Target, a bacterial polyketide cyclase: MKGGCMAHPGSNSFKHLVEKWAEAYNSHNADAIAELYHDDAVNTQIPYPSPVQGREGIRAVYKKTFQAFPDIRLEVEKLLENGDGAAIEWVFKGTMSGDFAGHPPTGRGFNMRGCEVFQFREGKIISQHGYWDKQTMFSQLGI

Starting binder, an antibody Fv: VH: QVQLQESGPGLVAPSQSLSITCTVSGFSLTDSGVNWVRQPPGKGLEWLGMIRSDGETYYNSALKSRLSISKDNSKSQVFLKMNSLHTDDTARYYCARNNGGVMGYWGQGTTVTVSS VL: DIVLTQSPASLSASVGETVTITCRASGNIDQNLAWYQQKQGKSPQLLVYYADSLKDGVPSRFSGSGSGTQYSLKINSLQPDDFGSYYCQHINFVPTFGGGTKLEIK

Co-folded model of the target and the binder:
Amino acid sequence: MKGGCMAHPGSNSFKHLVEKWAEAYNSHNADAIAELYHDDAVNTQIPYPSPVQGREGIRAVYKKTFQAFPDIRLEVEKLLENGDGAAIEWVFKGTMSGDFAGHPPTGRGFNMRGCEVFQFREGKIISQHGYWDKQTMFSQLGI
Amino acid sequence: QVQLQESGPGLVAPSQSLSITCTVSGFSLTDSGVNWVRQPPGKGLEWLGMIRSDGETYYNSALKSRLSISKDNSKSQVFLKMNSLHTDDTARYYCARNNGGVMGYWGQGTTVTVSS
Amino acid sequence: DIVLTQSPASLSASVGETVTITCRASGNIDQNLAWYQQKQGKSPQLLVYYADSLKDGVPSRFSGSGSGTQYSLKINSLQPDDFGSYYCQHINFVPTFGGGTKLEIK
Repeated sequence: MKGGCMAHPGSNSFKHLVEKWAEAYNSHNADAIAELYHDDAVNTQIPYPSPVQGREGIRAVYKKTFQAFPDIRLEVEKLLENGDGAAIEWVFKGTMSGDFAGHPPTGRGFNMRGCEVFQFREGKIISQHGYWDKQTMFSQLGI
Repeated sequence: QVQLQESGPGLVAPSQSLSITCTVSGFSLTDSGVNWVRQPPGKGLEWLGMIRSDGETYYNSALKSRLSISKDNSKSQVFLKMNSLHTDDTARYYCARNNGGVMGYWGQGTTVTVSS
Repeated sequence: DIVLTQSPASLSASVGETVTITCRASGNIDQNLAWYQQKQGKSPQLLVYYADSLKDGVPSRFSGSGSGTQYSLKINSLQPDDFGSYYCQHINFVPTFGGGTKLEIK
């Protein structure tokens, strides 16, 4: 027992990092949420053809998202953690009152479920994958 | 405060190899990658290559056979090596912090002259 | 590789004028474009990234715009400190630079 770890970084620390991410998301603060990522972090949203690379690219995407959906809200429904990461089931809802995905605003809302998988390194997000149904969201938004 | 500083040989003979060191501070090489860019006298910018925080490297396809980029995370140093130098390789060589291809912070550059 | 063509190659303007520099990409780069300023004898400095996002500390008289293959950097009310060379860059794992635009005082 002497010389063993007082805390194992893989299992107990990731829940609070996800909670910080969700809190920053719901504050609509692109700067605060971007600071949770490594400079070399990659955010891959499976419905989109290209990942978003780097903290500044990630910041820019969040900024555009909050402009398009000023009332957007994320709720974490389930959280599982293991190894160097965490997975969540979420519910997202919002109203399209700005430009989004190359479309002018429709004024319609969305409410949908999905999954986000995070990997962390040294207390910051290094990899993120979003799994959700693009057709469901776009049909609800009328785009 | 983010800083990068290049250190190179100054004068090198044709057919020899170039080695330049980029020493960084204010950020960790485990958090951010580093680009290498050169500028021949009176000409534009030419990207040479990049090393990511995880050690993955990318190179200008036209120069790939002559380039090697490596790093030492503990010393905060990135290394550029270029083989088989020509007089056309005379340029100012820069390192720049990488964030998904955006280069927000640059060193002052070091001039390398390739001449017999 | 994406080829970036800047125009004009050189431009003369007076203090107080507004100028626009363009960058044309050989294929769609989907807003993955940065603009850099380089003053004579100095390192390049980032001005704009992702087509229209200003780097912190860059004066608001600089603005970027564009989409697809066509991008612009606009400089309102030129100041003496704005003269130098400007480069566009495709933001990518394997980036490329435009050939540059030299902005000279008239």

The site takes in the target's acidic H38–D40 loop, a second loop running from Y48 to G54, and the helix that begins at R55. At the start, the heavy chain makes mostly polar contacts around target D39, D40 and R55, while light-chain aromatics rest against target Q53 and the helix. Residues are numbered sequentially along each chain, not by an antibody scheme. All structures and binding outcomes here come from a model, and none has been measured.

Variant 1 pairs heavy-chain D31→E in CDR-H1 with heavy-chain N99→L in CDR-H3, and is predicted to weaken binding. The aspartate hydrogen-bonds to target H38 and forms a salt bridge with R55, while the asparagine hydrogen-bonds to target D39 and the R55 backbone. A leucine side chain cannot make such bonds, and glutamate may overreach, but the variant has no reliable pose and neither replacement is isolated. The starting sequence remains the working design.

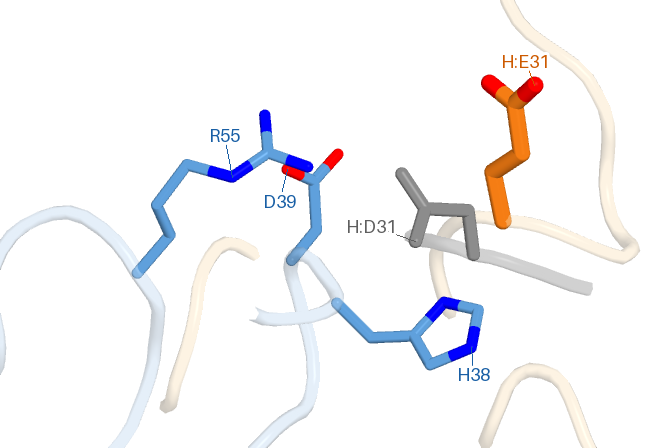
Heavy-chain D31→E, with the old side chain in gray, the new one in orange, and target H38, D39 and R55 in blue. The close-ups each come from a single predicted structure, whose polar contacts are dashed; the text follows the consensus of the predictions, so the two can differ.

Variant 2 makes light-chain Y50→N in CDR-L2 and light-chain F93→Q in CDR-L3. Predicted binding weakens. The tyrosine lies against target G57 and A60, and the phenylalanine against target Q53. The model cannot place this variant with confidence, but trading two rings for smaller amides plausibly gives up useful packing. Both replacements are dropped.

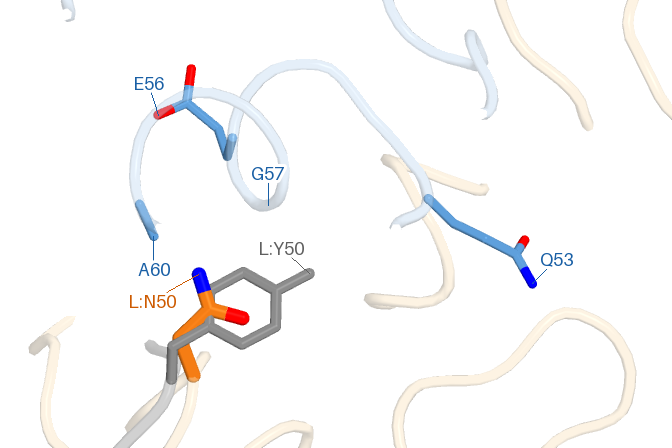
Light-chain Y50→N beside target Q53, E56, G57 and A60.

Heavy-chain N99→S, alone in variant 3, is predicted to strengthen binding. Serine keeps the hydrogen bond to target D39 but gives up the asparagine's bond to the R55 backbone and its packing against G54 and E56. Elsewhere, heavy-chain R52 comes to rest against target D40. A smaller polar side chain may let the heavy chain settle more comfortably on the acidic loop. This becomes the working design.

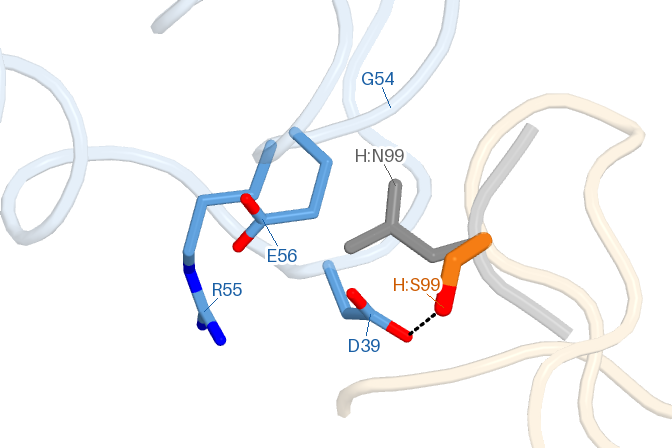
Heavy-chain N99→S with target D39, G54, R55 and E56.

With light-chain D30→I in CDR-L1, variant 4 is predicted to weaken binding sharply. The aspartate has no steady target contact at this stage, and the variant yields no trustworthy pose, so the contacts do not explain the loss. The aspartate stays.

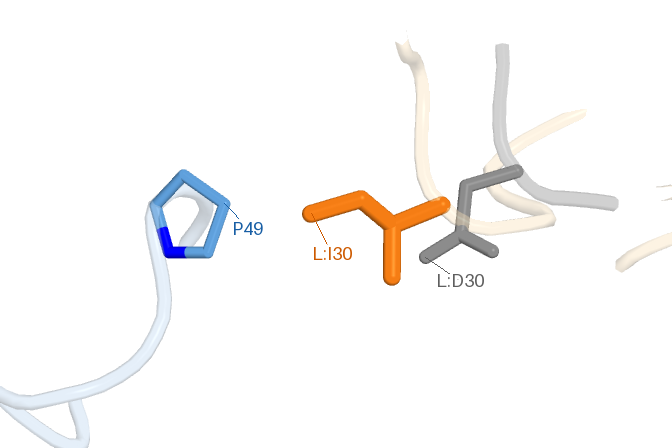
Light-chain D30→I near target P49.

Variant 5 combines heavy-chain S32→Y with light-chain N32→Q, N92→D and F93→L. Together they are predicted to strengthen binding. In CDR-H1, the serine's hydrogen bond to target D39 gives way to a tyrosine that lies against D39 and R55 and hydrogen-bonds to R55. Light-chain Q32 reaches the backbone of target P51, where the shorter asparagine has no lasting contact. Light-chain D92 has no steady partner, and light-chain L93 takes over the packing against target Q53.

The pose also shifts. Heavy-chain S99 gains hydrogen bonds to the backbone of target R55 and E56, while heavy-chain T30 and D31 lose bonds to target R121, H38 and D39, and heavy-chain D54 approaches the like charge of target D40. The longer reach of tyrosine and glutamine may help, but no single replacement can take the credit. All four enter the working design.

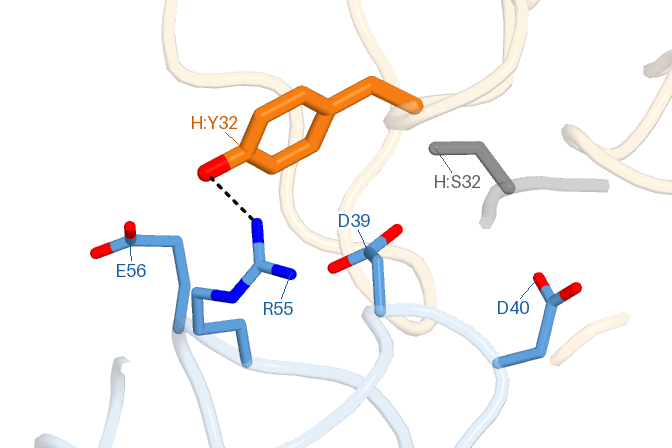
Heavy-chain S32→Y with target D39, D40, R55 and E56.

Variant 6, light-chain D30→E plus Q31→E, is predicted to weaken binding greatly. In the working design's shifted pose, light-chain D30 sits against target P49 and S50 and hydrogen-bonds to both the side chain and backbone of S50. Light-chain Q31 only grazes target K64. No dependable pose emerges for the pair. An extra methylene may spoil the aspartate's short-range fit, though the added charge next door could also contribute. Neither is kept.

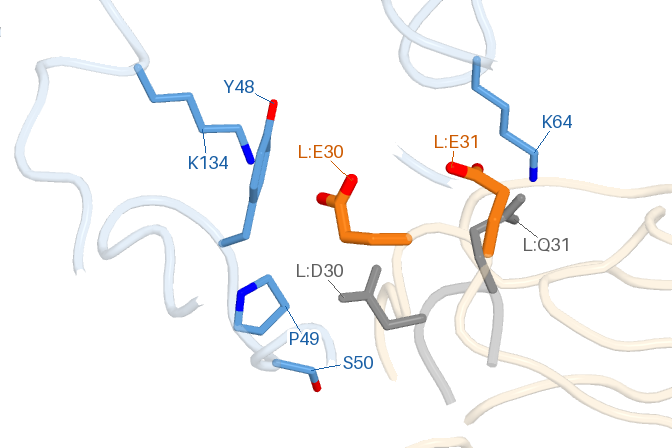
Light-chain D30→E and Q31→E with target Y48, P49, S50, K64 and K134.

Variant 7 tries light-chain D30→K, and predicted binding falls steeply. Lysine reverses the charge and cannot accept hydrogen bonds from target S50 as aspartate can. That explanation is tentative, since the variant is not reliably placed and isoleucine also fares badly here before the S50 contact forms. The working design is unchanged.

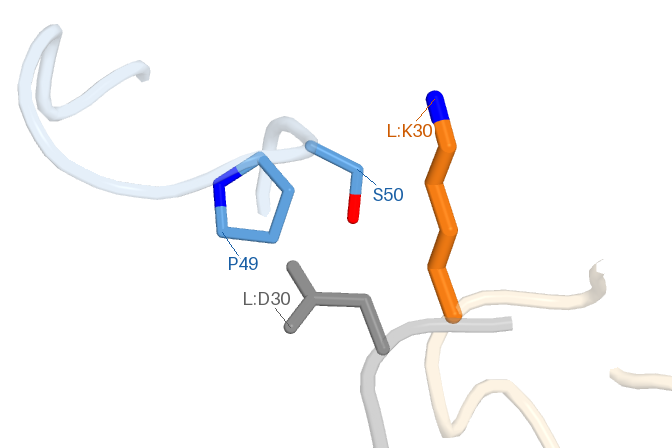
Light-chain D30→K beside target P49 and S50.

Heavy-chain G100→W in CDR-H3 makes variant 8, which is predicted to weaken binding severely. The glycine just brushes target D39, Q53 and G54, between the two target loops. The model finds no convincing arrangement for the tryptophan variant. There is probably too little room for an indole, or CDR-H3 may need a backbone shape that glycine allows. Glycine is retained.

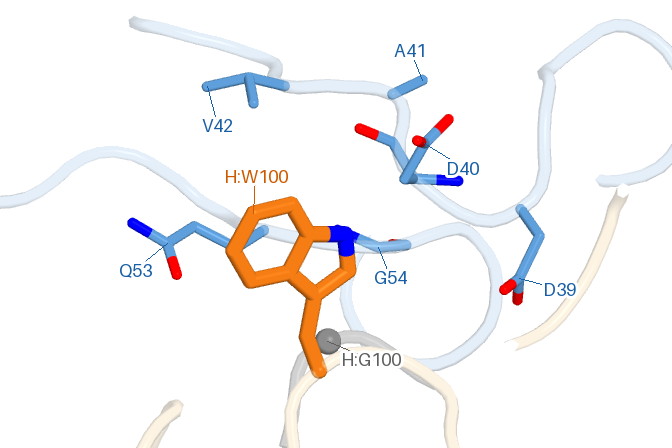
Heavy-chain G100→W with target D39, D40, A41, V42, Q53 and G54.

Variant 9 joins heavy-chain D54→E in CDR-H2 to the reversion light-chain L93→F. A large weakening of binding is predicted. Locally, both look attractive: glutamate trades the aspartate's proximity to target D40 for a salt bridge with target R121, and phenylalanine covers target V42 and P51 as well as Q53. However, the pose moves. Although new hydrogen bonds form to target D39 and D40, heavy-chain Y32 loses its bond to target R55, and heavy-chain S99 loses those to target D39 and the R55 backbone. These central losses may outweigh the gains, and the pair is set aside.

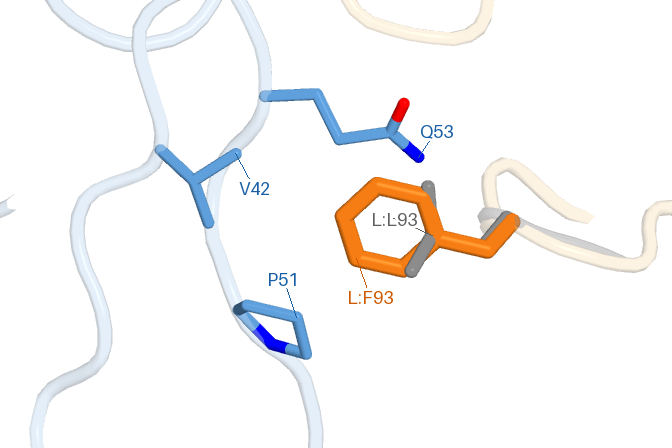
Light-chain L93→F with target V42, P51 and Q53, the old binder laid onto the new pose.

In variant 10, the framework replacement light-chain Y49→R is predicted to weaken binding markedly. The tyrosine rests on target A60. Arginine might seem a good partner for nearby target E56, but there is no credible pose to support that pairing. A flat ring may suit this helix surface better than a flexible, charged chain. Tyrosine stays.

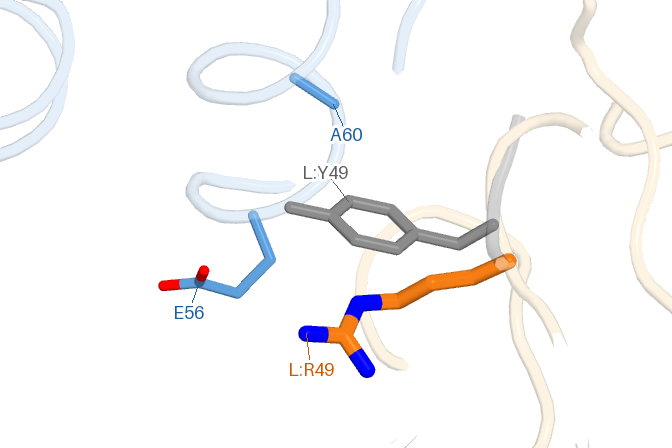
Light-chain Y49→R near target E56 and A60.

Variant 11 carries heavy-chain Y32→L with light-chain Y49→H, S53→R and L93→V. Binding is predicted to be much weaker. Three of these shrink side chains that cover target D39 and R55, A60, and Q53, respectively. The arginine replaces a serine that skims target A60 and K64, and could bring positive charge close to that lysine. With the pose uncertain and four changes at once, the cause cannot be assigned. None is carried forward.

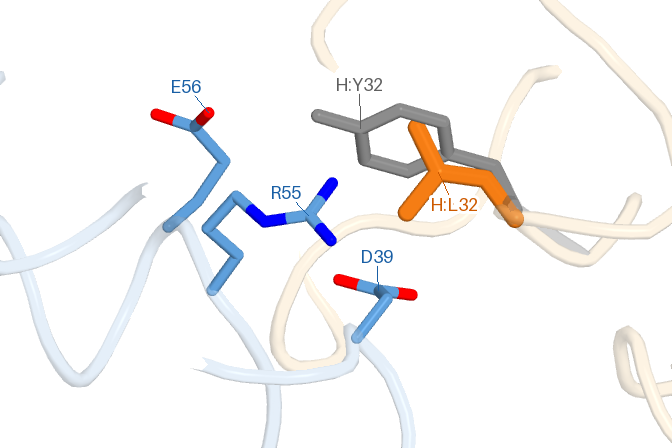
Heavy-chain Y32→L with target D39, R55 and E56, the variant laid onto the earlier design's pose.

Variant 12 carries heavy-chain S53→R in CDR-H2 and light-chain L54→Q in CDR-L2, and is predicted to strengthen binding. The serine offers a hydrogen bond to target D40. Arginine forms a salt bridge with D40, hydrogen-bonds to target H38 and lies against both, although it also nears the positive charge of target R121. The glutamine makes only glancing contact with target K63, where leucine has no steady contact. Charge pairing with the acidic loop is the likelier explanation, but it is not tested alone. Both replacements join the working design.

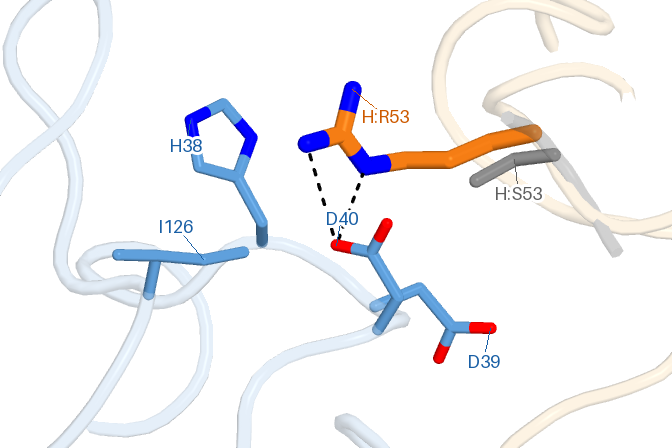
Heavy-chain S53→R with target H38, D39, D40 and I126.

For variant 13, light-chain S53→I in CDR-L2, the model predicts stronger binding. Where serine scarcely reaches target A60 and K64, isoleucine packs against A60, K63 and K64. Its branched hydrocarbon probably suits the patch formed by the alanine methyl and the aliphatic stems of the lysines. Its neighbours gain too: light-chain Q31 hydrogen-bonds to target K64, light-chain Y49 hydrogen-bonds to target E56, and light-chain Y50 settles onto target A60. The working design takes the isoleucine.

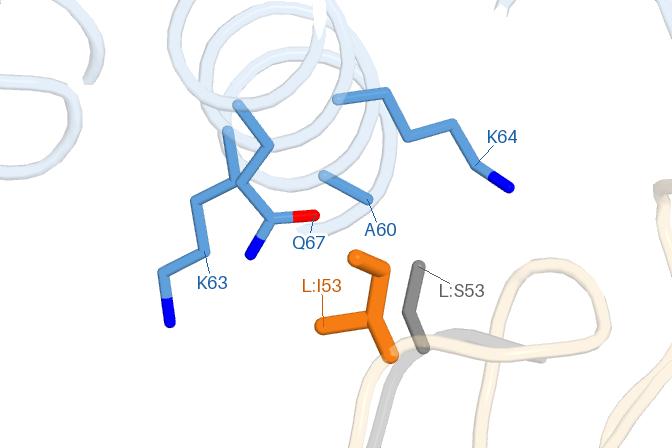
Light-chain S53→I with target A60, K63, K64 and Q67.

Variant 14 pairs heavy-chain Y32→F with light-chain D30→V and is predicted to weaken binding substantially. Phenylalanine keeps the packing against target D39 and R55 but, lacking the hydroxyl, loses the hydrogen bond to R55. Valine loses the aspartate's bond to the target S50 backbone and hardly meets P49 or S50. The bond from light-chain Y49 to target E56 also disappears. These polar links seem to matter, though their shares cannot be separated. The pair is discarded.

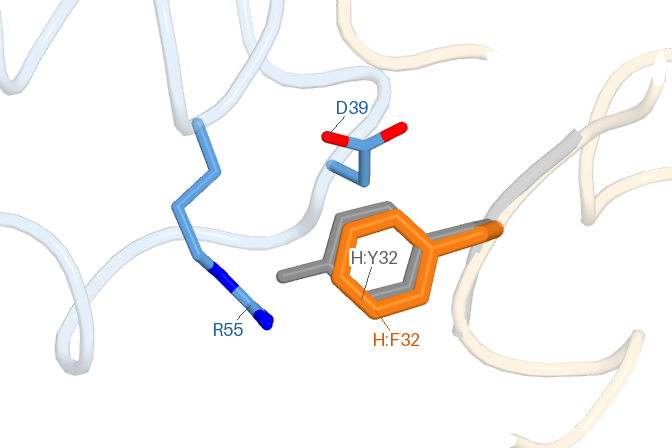
Heavy-chain Y32→F beside target D39 and R55.

Heavy-chain G100→L and light-chain I53→N make up variant 15, and predicted binding weakens sharply. Leucine adds bulk where glycine lies close to target D39, Q53 and G54, while asparagine removes the hydrophobic side chain covering target A60, K63 and K64. No reliable pose is available. Either change could hurt, in line with variants 8 and 13, and neither is adopted.

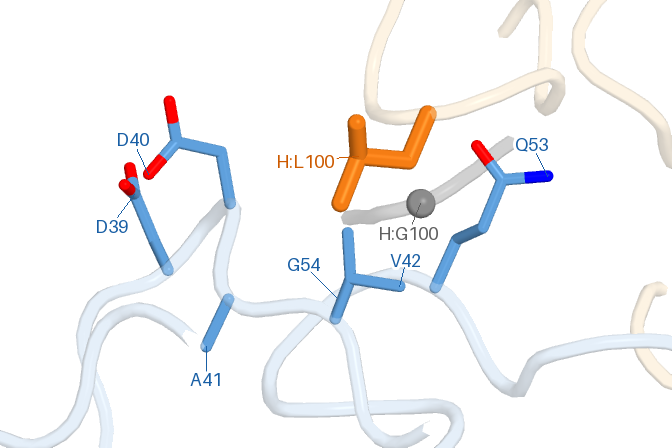
Heavy-chain G100→L with target D39, D40, A41, V42, Q53 and G54.

Variant 16 combines heavy-chain R52→K with light-chain Y50→R, D56→N and L93→W. The set is predicted to weaken binding greatly. In the working design, heavy-chain R52 forms a salt bridge with target D40, and light-chain Y50 spreads across target V52, G57, A60 and V61. Light-chain D56 grazes target K63, and light-chain L93 rests on target Q53. Putting a charge on the tyrosine's largely nonpolar patch is one plausible cost, but the pose is unresolved and the other replacements may contribute. The working design stands.

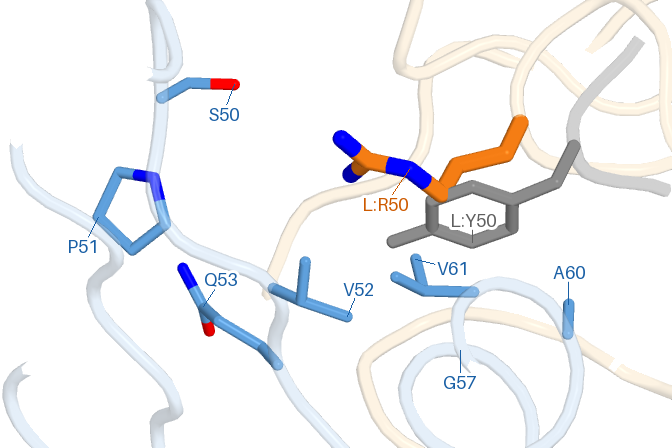
Light-chain Y50→R with target S50, P51, V52, Q53, G57, A60 and V61.

Variant 17, heavy-chain S99→G, brings a large predicted loss of binding. Serine hydrogen-bonds to target D39 and to the backbone of R55 and E56, whereas glycine only skims target D39, E56 and G57. Heavy-chain G100 gains a backbone bond to target D39, but light-chain Y49 loses its hold on target E56. The serine hydroxyl appears to tie the acidic loop and the start of the helix to the binder, and it is kept.

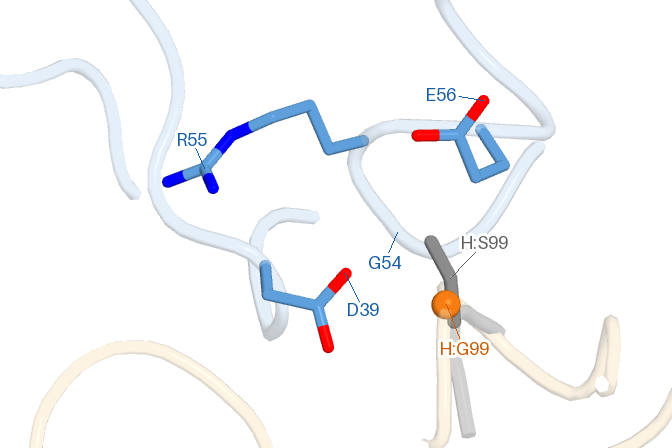
Heavy-chain S99→G with target D39, G54, R55 and E56.

The best design overall is variant 13, which has a confidently modelled interface and is predicted to bind far more strongly than the start. It carries heavy-chain S32→Y, S53→R and N99→S, and light-chain N32→Q, S53→I, L54→Q, N92→D and F93→L.

Final binder: VH: QVQLQESGPGLVAPSQSLSITCTVSGFSLTDYGVNWVRQPPGKGLEWLGMIRRDGETYYNSALKSRLSISKDNSKSQVFLKMNSLHTDDTARYYCARNSGGVMGYWGQGTTVTVSS VL: DIVLTQSPASLSASVGETVTITCRASGNIDQQLAWYQQKQGKSPQLLVYYADIQKDGVPSRFSGSGSGTQYSLKINSLQPDDFGSYYCQHIDLVPTFGGGTKLEIK

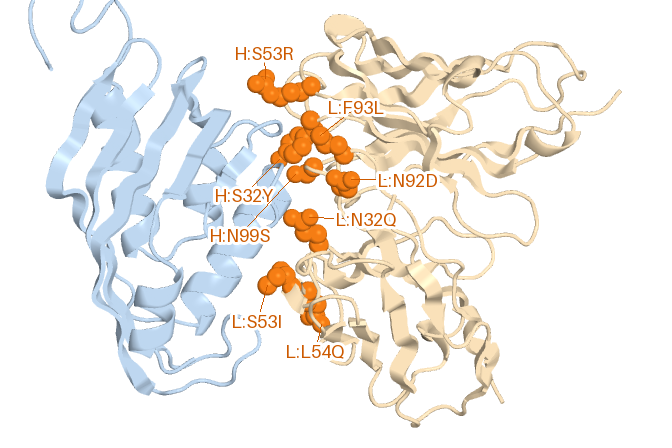
The whole final complex, with the target in pale blue, the binder in pale orange, and side chains that differ from the start as orange spheres.

At the target's acidic loop and the start of its helix, the predictions favor hydrogen bonds and positive charge. Heavy-chain position 99 does best with a small hydroxyl side chain, beside a glycine at heavy-chain 100. Heavy-chain Y32 supplies a ring and a hydroxyl for target D39 and R55, and heavy-chain R52 and R53 pair with target D40, although the evidence for these three comes from combined replacements.

Along the helix, the predictions favor aromatic and aliphatic packing, with tyrosines at light-chain 49 and 50 and isoleucine at light-chain 53 around target A60. Light-chain Q31 and D52 add polar partners for target K64. On the target's P49–Q53 stretch, the favored design has a short acidic residue at light-chain 30, a glutamine reaching the backbone from light-chain 32, and leucine at light-chain 93.

The predictions argue against adding bulk at heavy-chain 100, removing the hydroxyl at heavy-chain 99, replacing light-chain D30, or trading the helix-facing tyrosines for charged or smaller polar residues. They also suggest that a new salt bridge at the edge is a poor bargain if it comes with a pose that loses the central hydrogen bonds to target D39 and R55.